# Shaping a nanobody interface against YjdM

The target is a bacterial YjdM C-terminal domain-containing protein, possibly just one domain of it: MAEDRRVWKDAFGNELKDGDSVTAIKDLKVRGSSSVVKVGTKVKNIRLSEGDHDIDCKIEGFGAMQLKSEYIKKA

The starting binder is a nanobody: EVQLVESGGGLVQAGGSLRLSCAASGRTFSIYSMGWFRQAPGKERTFVARIRASDGSTYYADSVKGRFTISRDNAKNTVYLQMNSLKPEDTAIYYCAADDPGYATPSYAYWGQGTQVTVSS

A model of the two together, with the target as the first chain:
């Protein structure tokens, strides 16, 4: 039988893959920081996660991050 | 800002089914992605299921895939967890949680007090 498998999609339904570049579609707070990830911030070389978040990545100025895919757009 | 109350827990035989409910009050429920978590005695709390606010998409921990279904009813401000084919290892306190939409990462800032599920053999 076909098994449901997780498909990671950006805010617009585009499928994501390891290594993709994405951009933030809104300002996003970061726990423990007074700075925010601004709309339009580009994030390169993402890694998909099987956990309760969608993406592992690094963001300049913030370091290693876990992102929700619902607030990004595939570049 | 949002208050969550779980219900529907109880004692059930292995192979049985149970439906948990999580009633939300406060700010508009529809903006929150919602999750279910569980904590077995002596263990850390673990992720069970999440439903996205934006498009209703769902995803599950591997241990519950195919057996559990998360759903939401925005008109009733309620999220559900349908649990089928229950096993003794599913025994835990189940928590619902609301993910703050303003954060880059899942930020479950609002939690219910939990409901006990016990699966006997």
């Amino acid at each position: 039988m076909a098994e449901d498998r997780r498909v990671w999609k950006d805010a617009f339904g585009n499928e994501l893959k390891d290594g993709d570049s994405v951009t933030a579609i809104k300002d996003l707070k970061v726990r423990g920081s007074s700075s925010v990830v601004k709309v339009g911030t580009k994030v390169k070389n993402i890694r998909l996660s099987e956990g309760d978040h969608d993406i592992d990545c690094k963001i300049e100025g913030f370091g290693a991050m876990q992102l929700k895919s619902e607030y990004i757009k595939k570049a | 800002e949002v208050q969550l109350v779980e219900s529907g827990g109880g004692l059930v035989q292995a192979g049985g089914s149970l439906r948990l409910s999580c009633a939300a009050s406060g700010r508009t429920f529809s903006i929150y992605s919602m999750g279910w978590f569980r904590q077995a005695p002596g263990k850390e709390r673990t992720f069970v299921a999440r439903i996205r606010a934006s498009d209703g998409s769902t995803y599950y921990a591997d241990s519950v895939k195919g057996r559990f279904t998360i759903s939401r009813d925005n008109a009733k401000n309620t999220v559900y967890l349908q649990m089928n084919s229950l096993k003794p290892e599913d025994t835990a306190i189940y928590y619902c949680a609301a993910d703050d939409p303003g954060y880059a990462t899942p930020s479950y800032a609002y939690w219910g007090q939990g409901t006990q599920v016990t699966v006997s053999s």

Residues are numbered sequentially along each chain, not by an antibody scheme. All structures and binding effects here are computed, and none is measured.

The site is a short target strand, Met65 to Leu67, and the charged loops around it. The nanobody's third binding loop, CDR3, lies along target Lys26 to Arg31 and hydrogen-bonds to the backbones of target Lys29 and Lys68. Its second loop, CDR2, faces target Arg6, Asp52 and Glu70.

Each step applies two swaps to the working design, the best binder so far. Because the swaps come together, an outcome belongs to the pair.

## CDR3 and the surroundings of target Lys68

Step 1 swaps Asp100 to Gly and Ser107 to Gly, and ranks far lower. Binder Asp100 has a backbone hydrogen bond with target Lys68, and Ser107 bonds to target Arg31. The variant has no reliable pose. Glycine removes the serine hydroxyl and may make the loop too flexible.

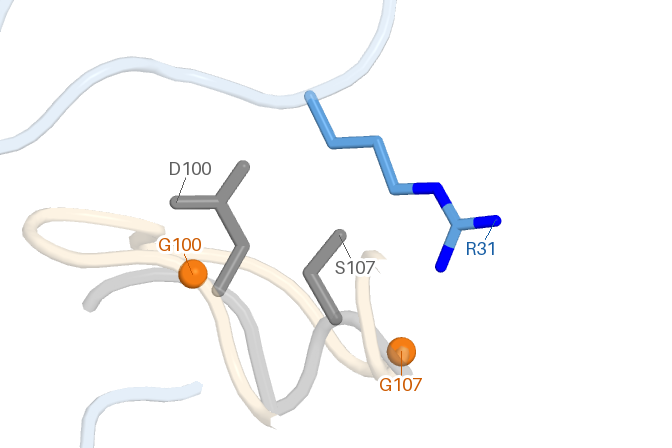
Ser107 to Gly and Asp100 to Gly with target Arg31, showing old side chains in gray, new ones in orange and target residues in blue. Each close-up shows one of several predicted models, with close polar atoms joined by dashes; the text follows the consensus of the predictions, so the two can differ.

Step 2, Ala104 to Asn with Pro106 to Gln, underperforms badly in silico. Ala104 rests on target Leu28 and bonds to the Lys29 and Lys68 backbones, while Pro106 sits against target His53 and Lys68. The variant cannot be placed confidently, perhaps because flexible amides fit these close contacts poorly.

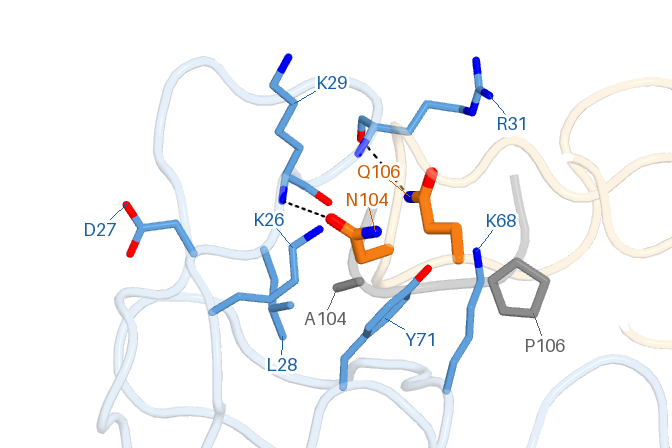
Ala104 to Asn and Pro106 to Gln, near target Leu28, Lys29 and Lys68.

With Ala53 to Gly and Pro106 to Ala, step 3 is expected to be a weaker binder. Ala53 only grazes target Glu70, whereas the proline ring both stiffens CDR3 and meets target His53 and Lys68. Losing it could matter, though the new pose is uncertain.

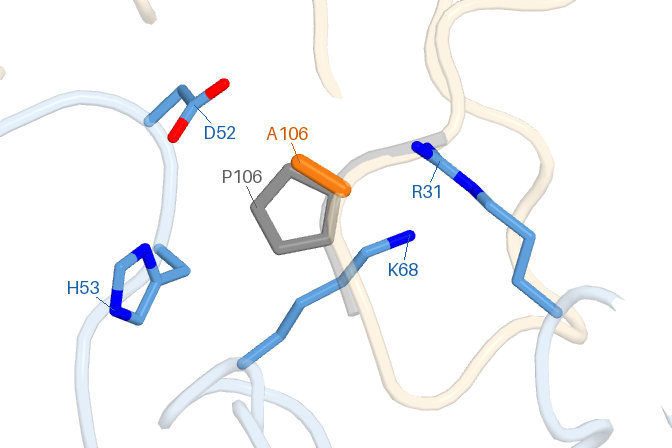
Pro106 to Ala, beside target His53 and Lys68.

Step 4 combines Tyr59 to Phe with Asp99 to Asn and ranks lower. The ring lying on target Arg6 and Asp52 loses its hydroxyl, and neutral Asn cannot keep Asp99's salt bridge to target Lys68. No dependable pose shows which matters more.

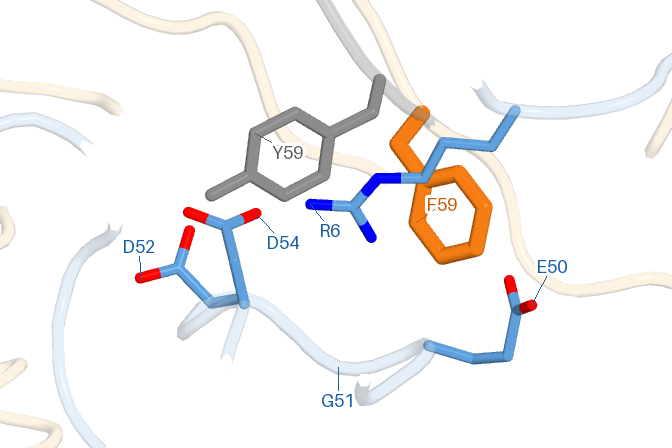
Tyr59 to Phe, beside target Arg6 and Asp52.

Step 5, Asp100 to Met with Thr105 to Ser, ranks higher. Met100 keeps the backbone bond with target Lys68. Ser105 still lies against target Gln66, but trades threonine's backbone bond with Lys68 for a bond to the Gln66 backbone. Nearby, the backbone bond with target Tyr71 passes from binder Pro101 to Gly102, suggesting that the loop resettles. This becomes the working design.

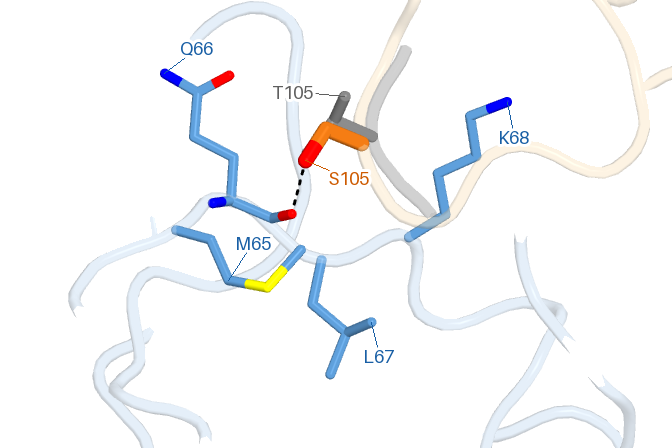
Thr105 to Ser, along target Met65 to Lys68.

Step 6 swaps Ser33 to Tyr and Asp99 to Arg, and is far inferior by the score. Tyrosine adds bulk where serine just brushes target Glu70, and arginine replaces the acidic partner of target Lys68 with a like charge. Repulsion is plausible, but no clear pose emerges.

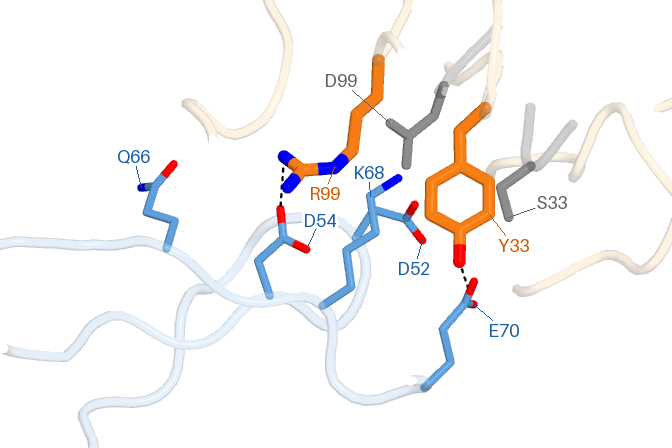
Asp99 to Arg and Ser33 to Tyr, near target Lys68 and Glu70.

## Around target Glu70 and Tyr71

Step 7, Arg52 to Ile with Ser105 to Pro, underperforms in silico. Binder Arg52 bonds to target Ser69 and forms a salt bridge with Glu70, which isoleucine hardly reaches. Pro105 stays against target Gln66 without the hydrogen bond. Binder Arg50 also loses its bridge to Glu70, so thinner polar contact likely contributes.

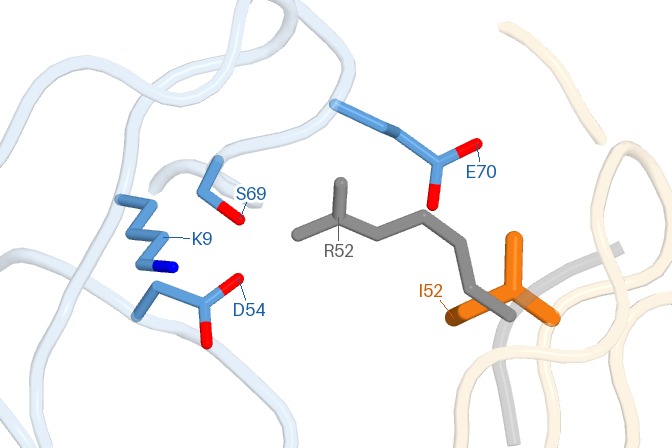
Arg52 to Ile, facing target Ser69 and Glu70.

Arg52 to Asn and Ala104 to Glu, in step 8, are expected to give a much weaker binder. Asparagine gives up the charge pairing with target Glu70, and glutamate may crowd the spot where alanine meets target Leu28. The pose is too uncertain to check.

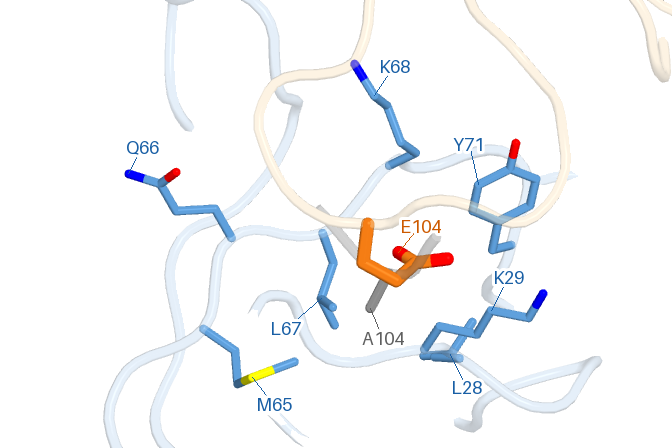
Ala104 to Glu, among target Leu28, Lys29 and Lys68.

Step 9 makes Arg52 to Pro and Ser54 to Asn, and ranks lower. Proline loses arginine's bonds to target Ser69 and Glu70, a likely cost. Binder position 54 only skims Glu70 with either side chain.

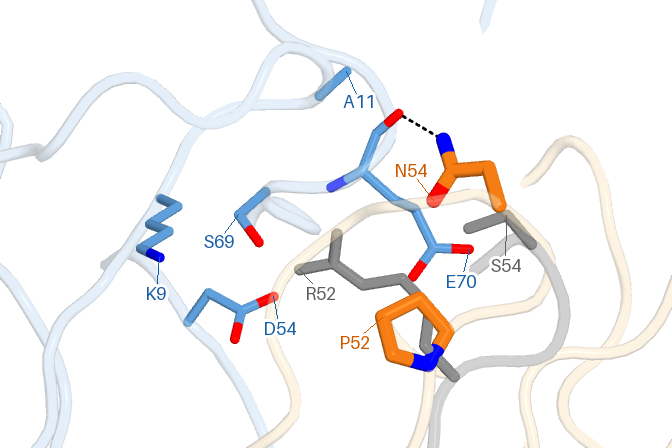
Arg52 to Pro and Ser54 to Asn, near target Ser69 and Glu70.

Step 10, Pro101 to Tyr with Gly102 to Tyr, ranks far lower. Pro101 lightly touches target Tyr71, while Gly102 makes backbone bonds with target Lys29 and Tyr71. Adjacent aromatic rings may distort this stretch, and the variant finds no convincing pose.

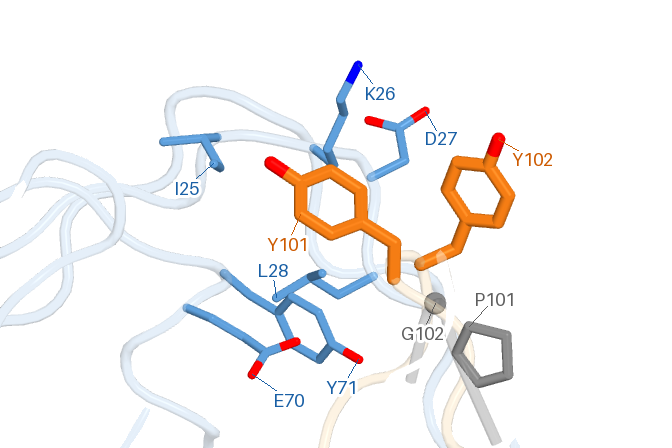
Gly102 to Tyr and Pro101 to Tyr, near target Lys26 and Tyr71.

Pairing Ser33 to Tyr with Arg52 to Ile leaves step 11 far inferior by the score. Its placement is unresolved, but adding bulk beside target Glu70 while removing a positive partner probably suits that acid poorly.

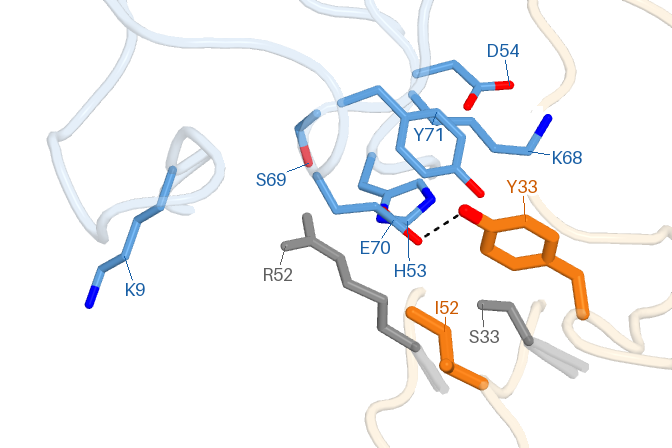
Arg52 to Ile and Ser33 to Tyr, around target Ser69 and Glu70.

Step 12, Gly102 to Glu with Tyr108 to Phe, underperforms heavily in silico. Tyr108 has only marginal contact with target Arg31 and Asp52. Glutamate might disturb position 102's backbone bonds with target Lys29 and Tyr71, though there is no trustworthy pose to show it.

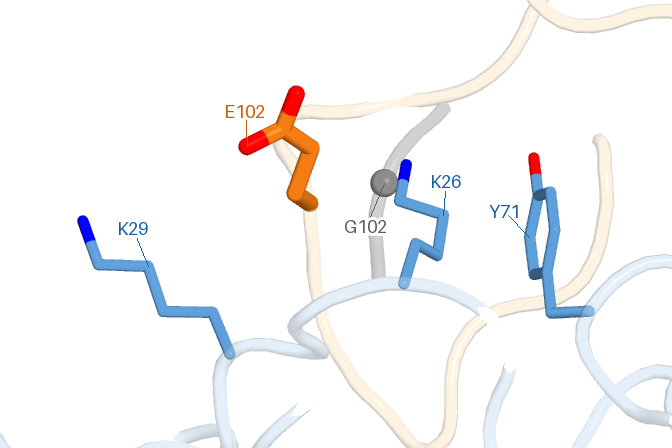
Gly102 to Glu, near target Lys26, Lys29 and Tyr71.

Step 13 swaps Arg52 to Ser and Tyr59 to Trp, and ranks about the same. Serine loses the bonds to target Ser69 and Glu70. Tryptophan keeps tyrosine's contact with target Arg6, reaches Asp54 and bonds to the Gly51 backbone. Gain may offset loss, and the step 5 design stays.

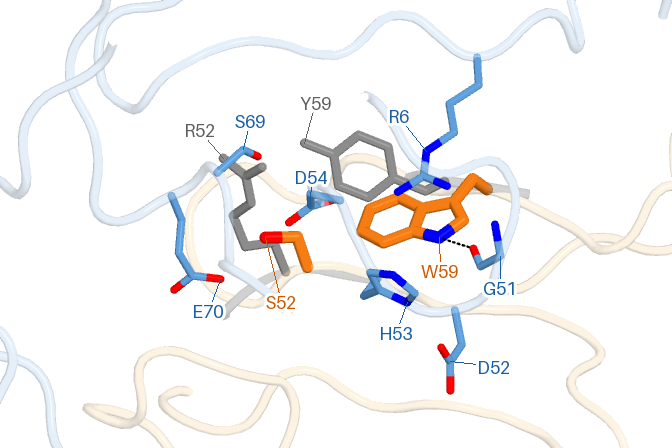
Tyr59 to Trp and Arg52 to Ser, with target Arg6, Gly51, Asp54 and Glu70.

## CDR3 between target Lys26 and His53

Step 14, Gly102 to Lys with Pro106 to Ala, is expected to be a far weaker binder. Lysine brings positive charge near target Lys26 and Lys29, while alanine offers target His53 and Lys68 less surface than proline. Without a firm pose, both explanations are tentative.

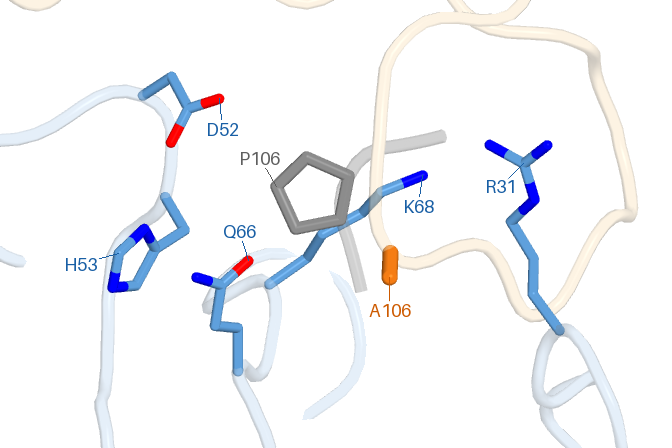
Pro106 to Ala near target His53 and Lys68, with the variant laid onto the earlier design's pose.

Step 15, Gly102 to Leu with Pro106 to Tyr, is expected to be a far stronger binder. Leu102 keeps glycine's backbone bonds and adds packing against target Lys26 and Tyr71. Tyr106 retains contact with target His53 and Lys68, then extends to pack against and hydrogen-bond with Asp54. Binder Arg50 switches its salt bridge from target Glu70 to Asp54.

Leucine plausibly suits the nonpolar stem of a lysine and the ring of a tyrosine, while Tyr106 offers both a broad face and a hydroxyl for the acid. Both swaps enter the working design.

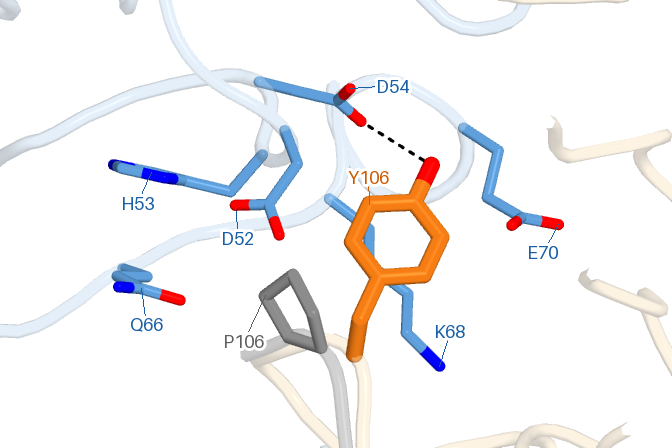
Pro106 to Tyr, beside target His53, Asp54 and Lys68.

Step 16 makes Leu102 to Gly and Tyr106 to Gly, and ranks far lower. Position 102 keeps its backbone bonds but loses its packing, and Gly106 scarcely meets target His53 and Lys68, with no bond to Asp54. Backbone bonds apparently cannot make up for these side chains.

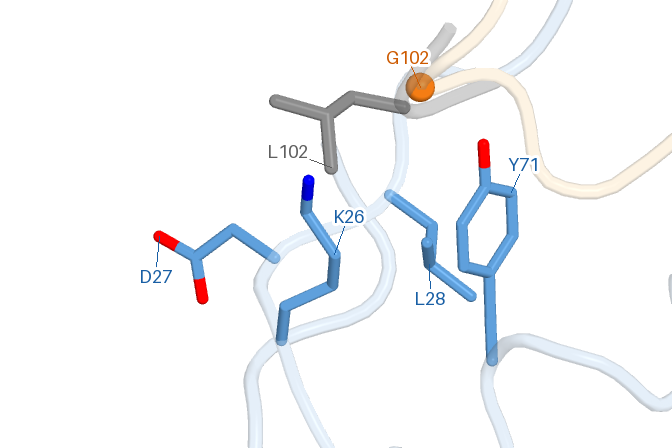
Leu102 to Gly, beside target Lys26 and Tyr71.

## The charged patches at target Asp54, Arg6 and Lys29

Step 17, Arg50 to Tyr with Arg52 to Met, is far inferior by the score. In the working design both arginines form salt bridges with target Asp54. Neutral replacements cannot, which may be why the variant lacks a well-defined pose.

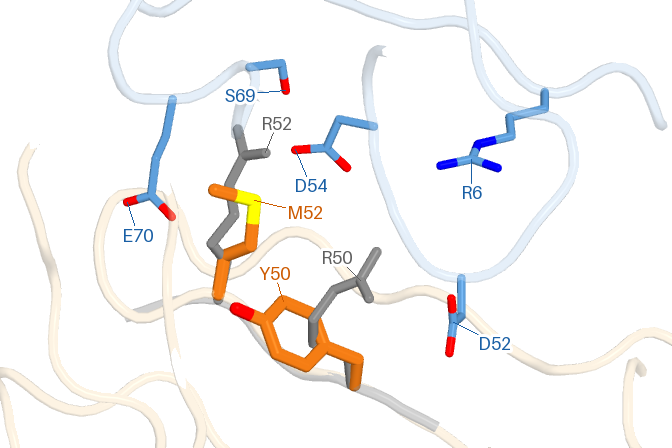
Arg50 to Tyr and Arg52 to Met near target Asp52, Asp54 and Glu70, with the variant laid onto the earlier design's pose.

With Ser33 to Arg and Tyr59 to Ser, step 18 underperforms sharply in silico. Arg33 gains a salt bridge to target Glu70, but Ser59 gives up tyrosine's packing and hydrogen bonds with target Arg6 and Gly51. The lost ring seems to outweigh the new charge pair.

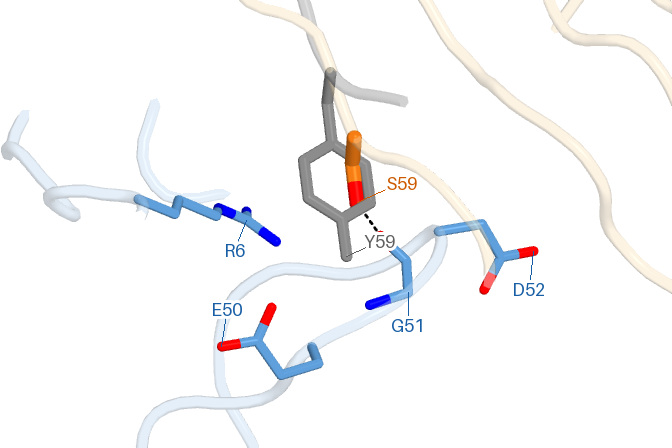
Tyr59 to Ser, near target Arg6 and Gly51.

Step 19 swaps Tyr59 to His and Tyr103 to Arg, and outperforms the working design in silico. His59 preserves the packing on target Arg6 and the bonds to Arg6 and Gly51. Arg103 keeps the backbone bond with target Lys68 and contact with Lys29, but loses Arg31 and puts a like charge near Lys29. These contacts do not explain the gain. Both swaps are kept.

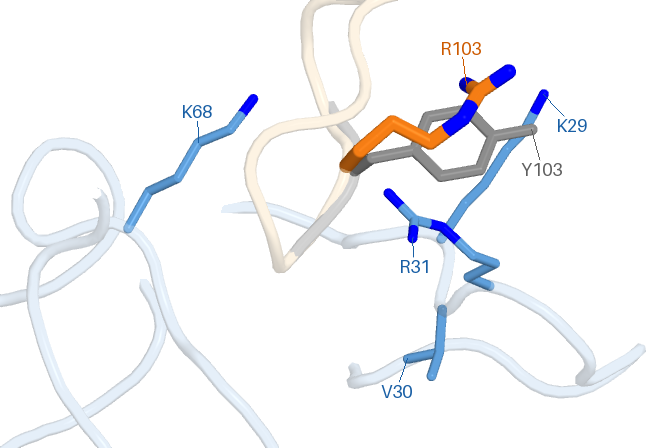
Tyr103 to Arg, beside target Lys29, Arg31 and Lys68.

## The whole interface

The step 19 design is the best overall, ranking far above the start with a confidently predicted interface: EVQLVESGGGLVQAGGSLRLSCAASGRTFSIYSMGWFRQAPGKERTFVARIRASDGSTHYADSVKGRFTISRDNAKNTVYLQMNSLKPEDTAIYYCAADMPLRASYSYAYWGQGTQVTVSS

It carries Tyr59 to His, Asp100 to Met, Gly102 to Leu, Tyr103 to Arg, Thr105 to Ser and Pro106 to Tyr.

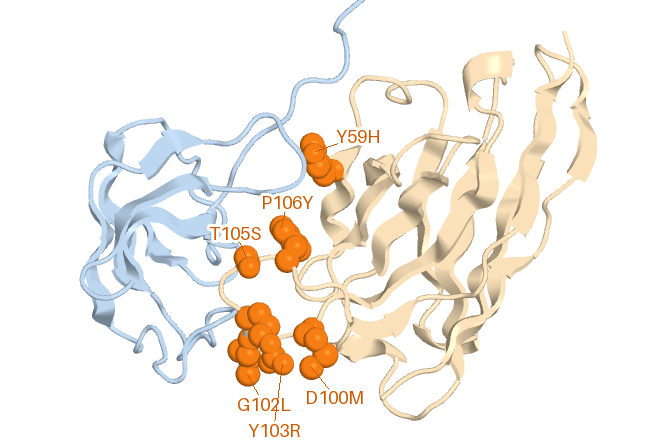
The final complex, with the target in pale blue, the binder in pale orange and side chains that differ from the start as orange spheres.

The predictions favor a CDR3 that holds target Lys29 and Lys68 through backbone bonds, with a small Ala104, Ser105 against target Gln66, and an acidic Asp99 paired with Lys68. Around that core they favor an aliphatic Leu102 against target Lys26 and Tyr71, together with an aromatic hydrogen-bond donor, Tyr106, reaching target Asp54.

In CDR2, they favor arginines at 50 and 52 facing the target's acidic loops, although Ser52 is tolerated alongside Trp59. Position 59 does best with a ring that can hydrogen-bond near target Arg6 and Gly51.

The swaps to avoid, each seen only as part of a pair, are those that remove the acid at 99, enlarge 33 or 104, shrink 106, strip the ring from 59, or put a charge or tyrosine at 102.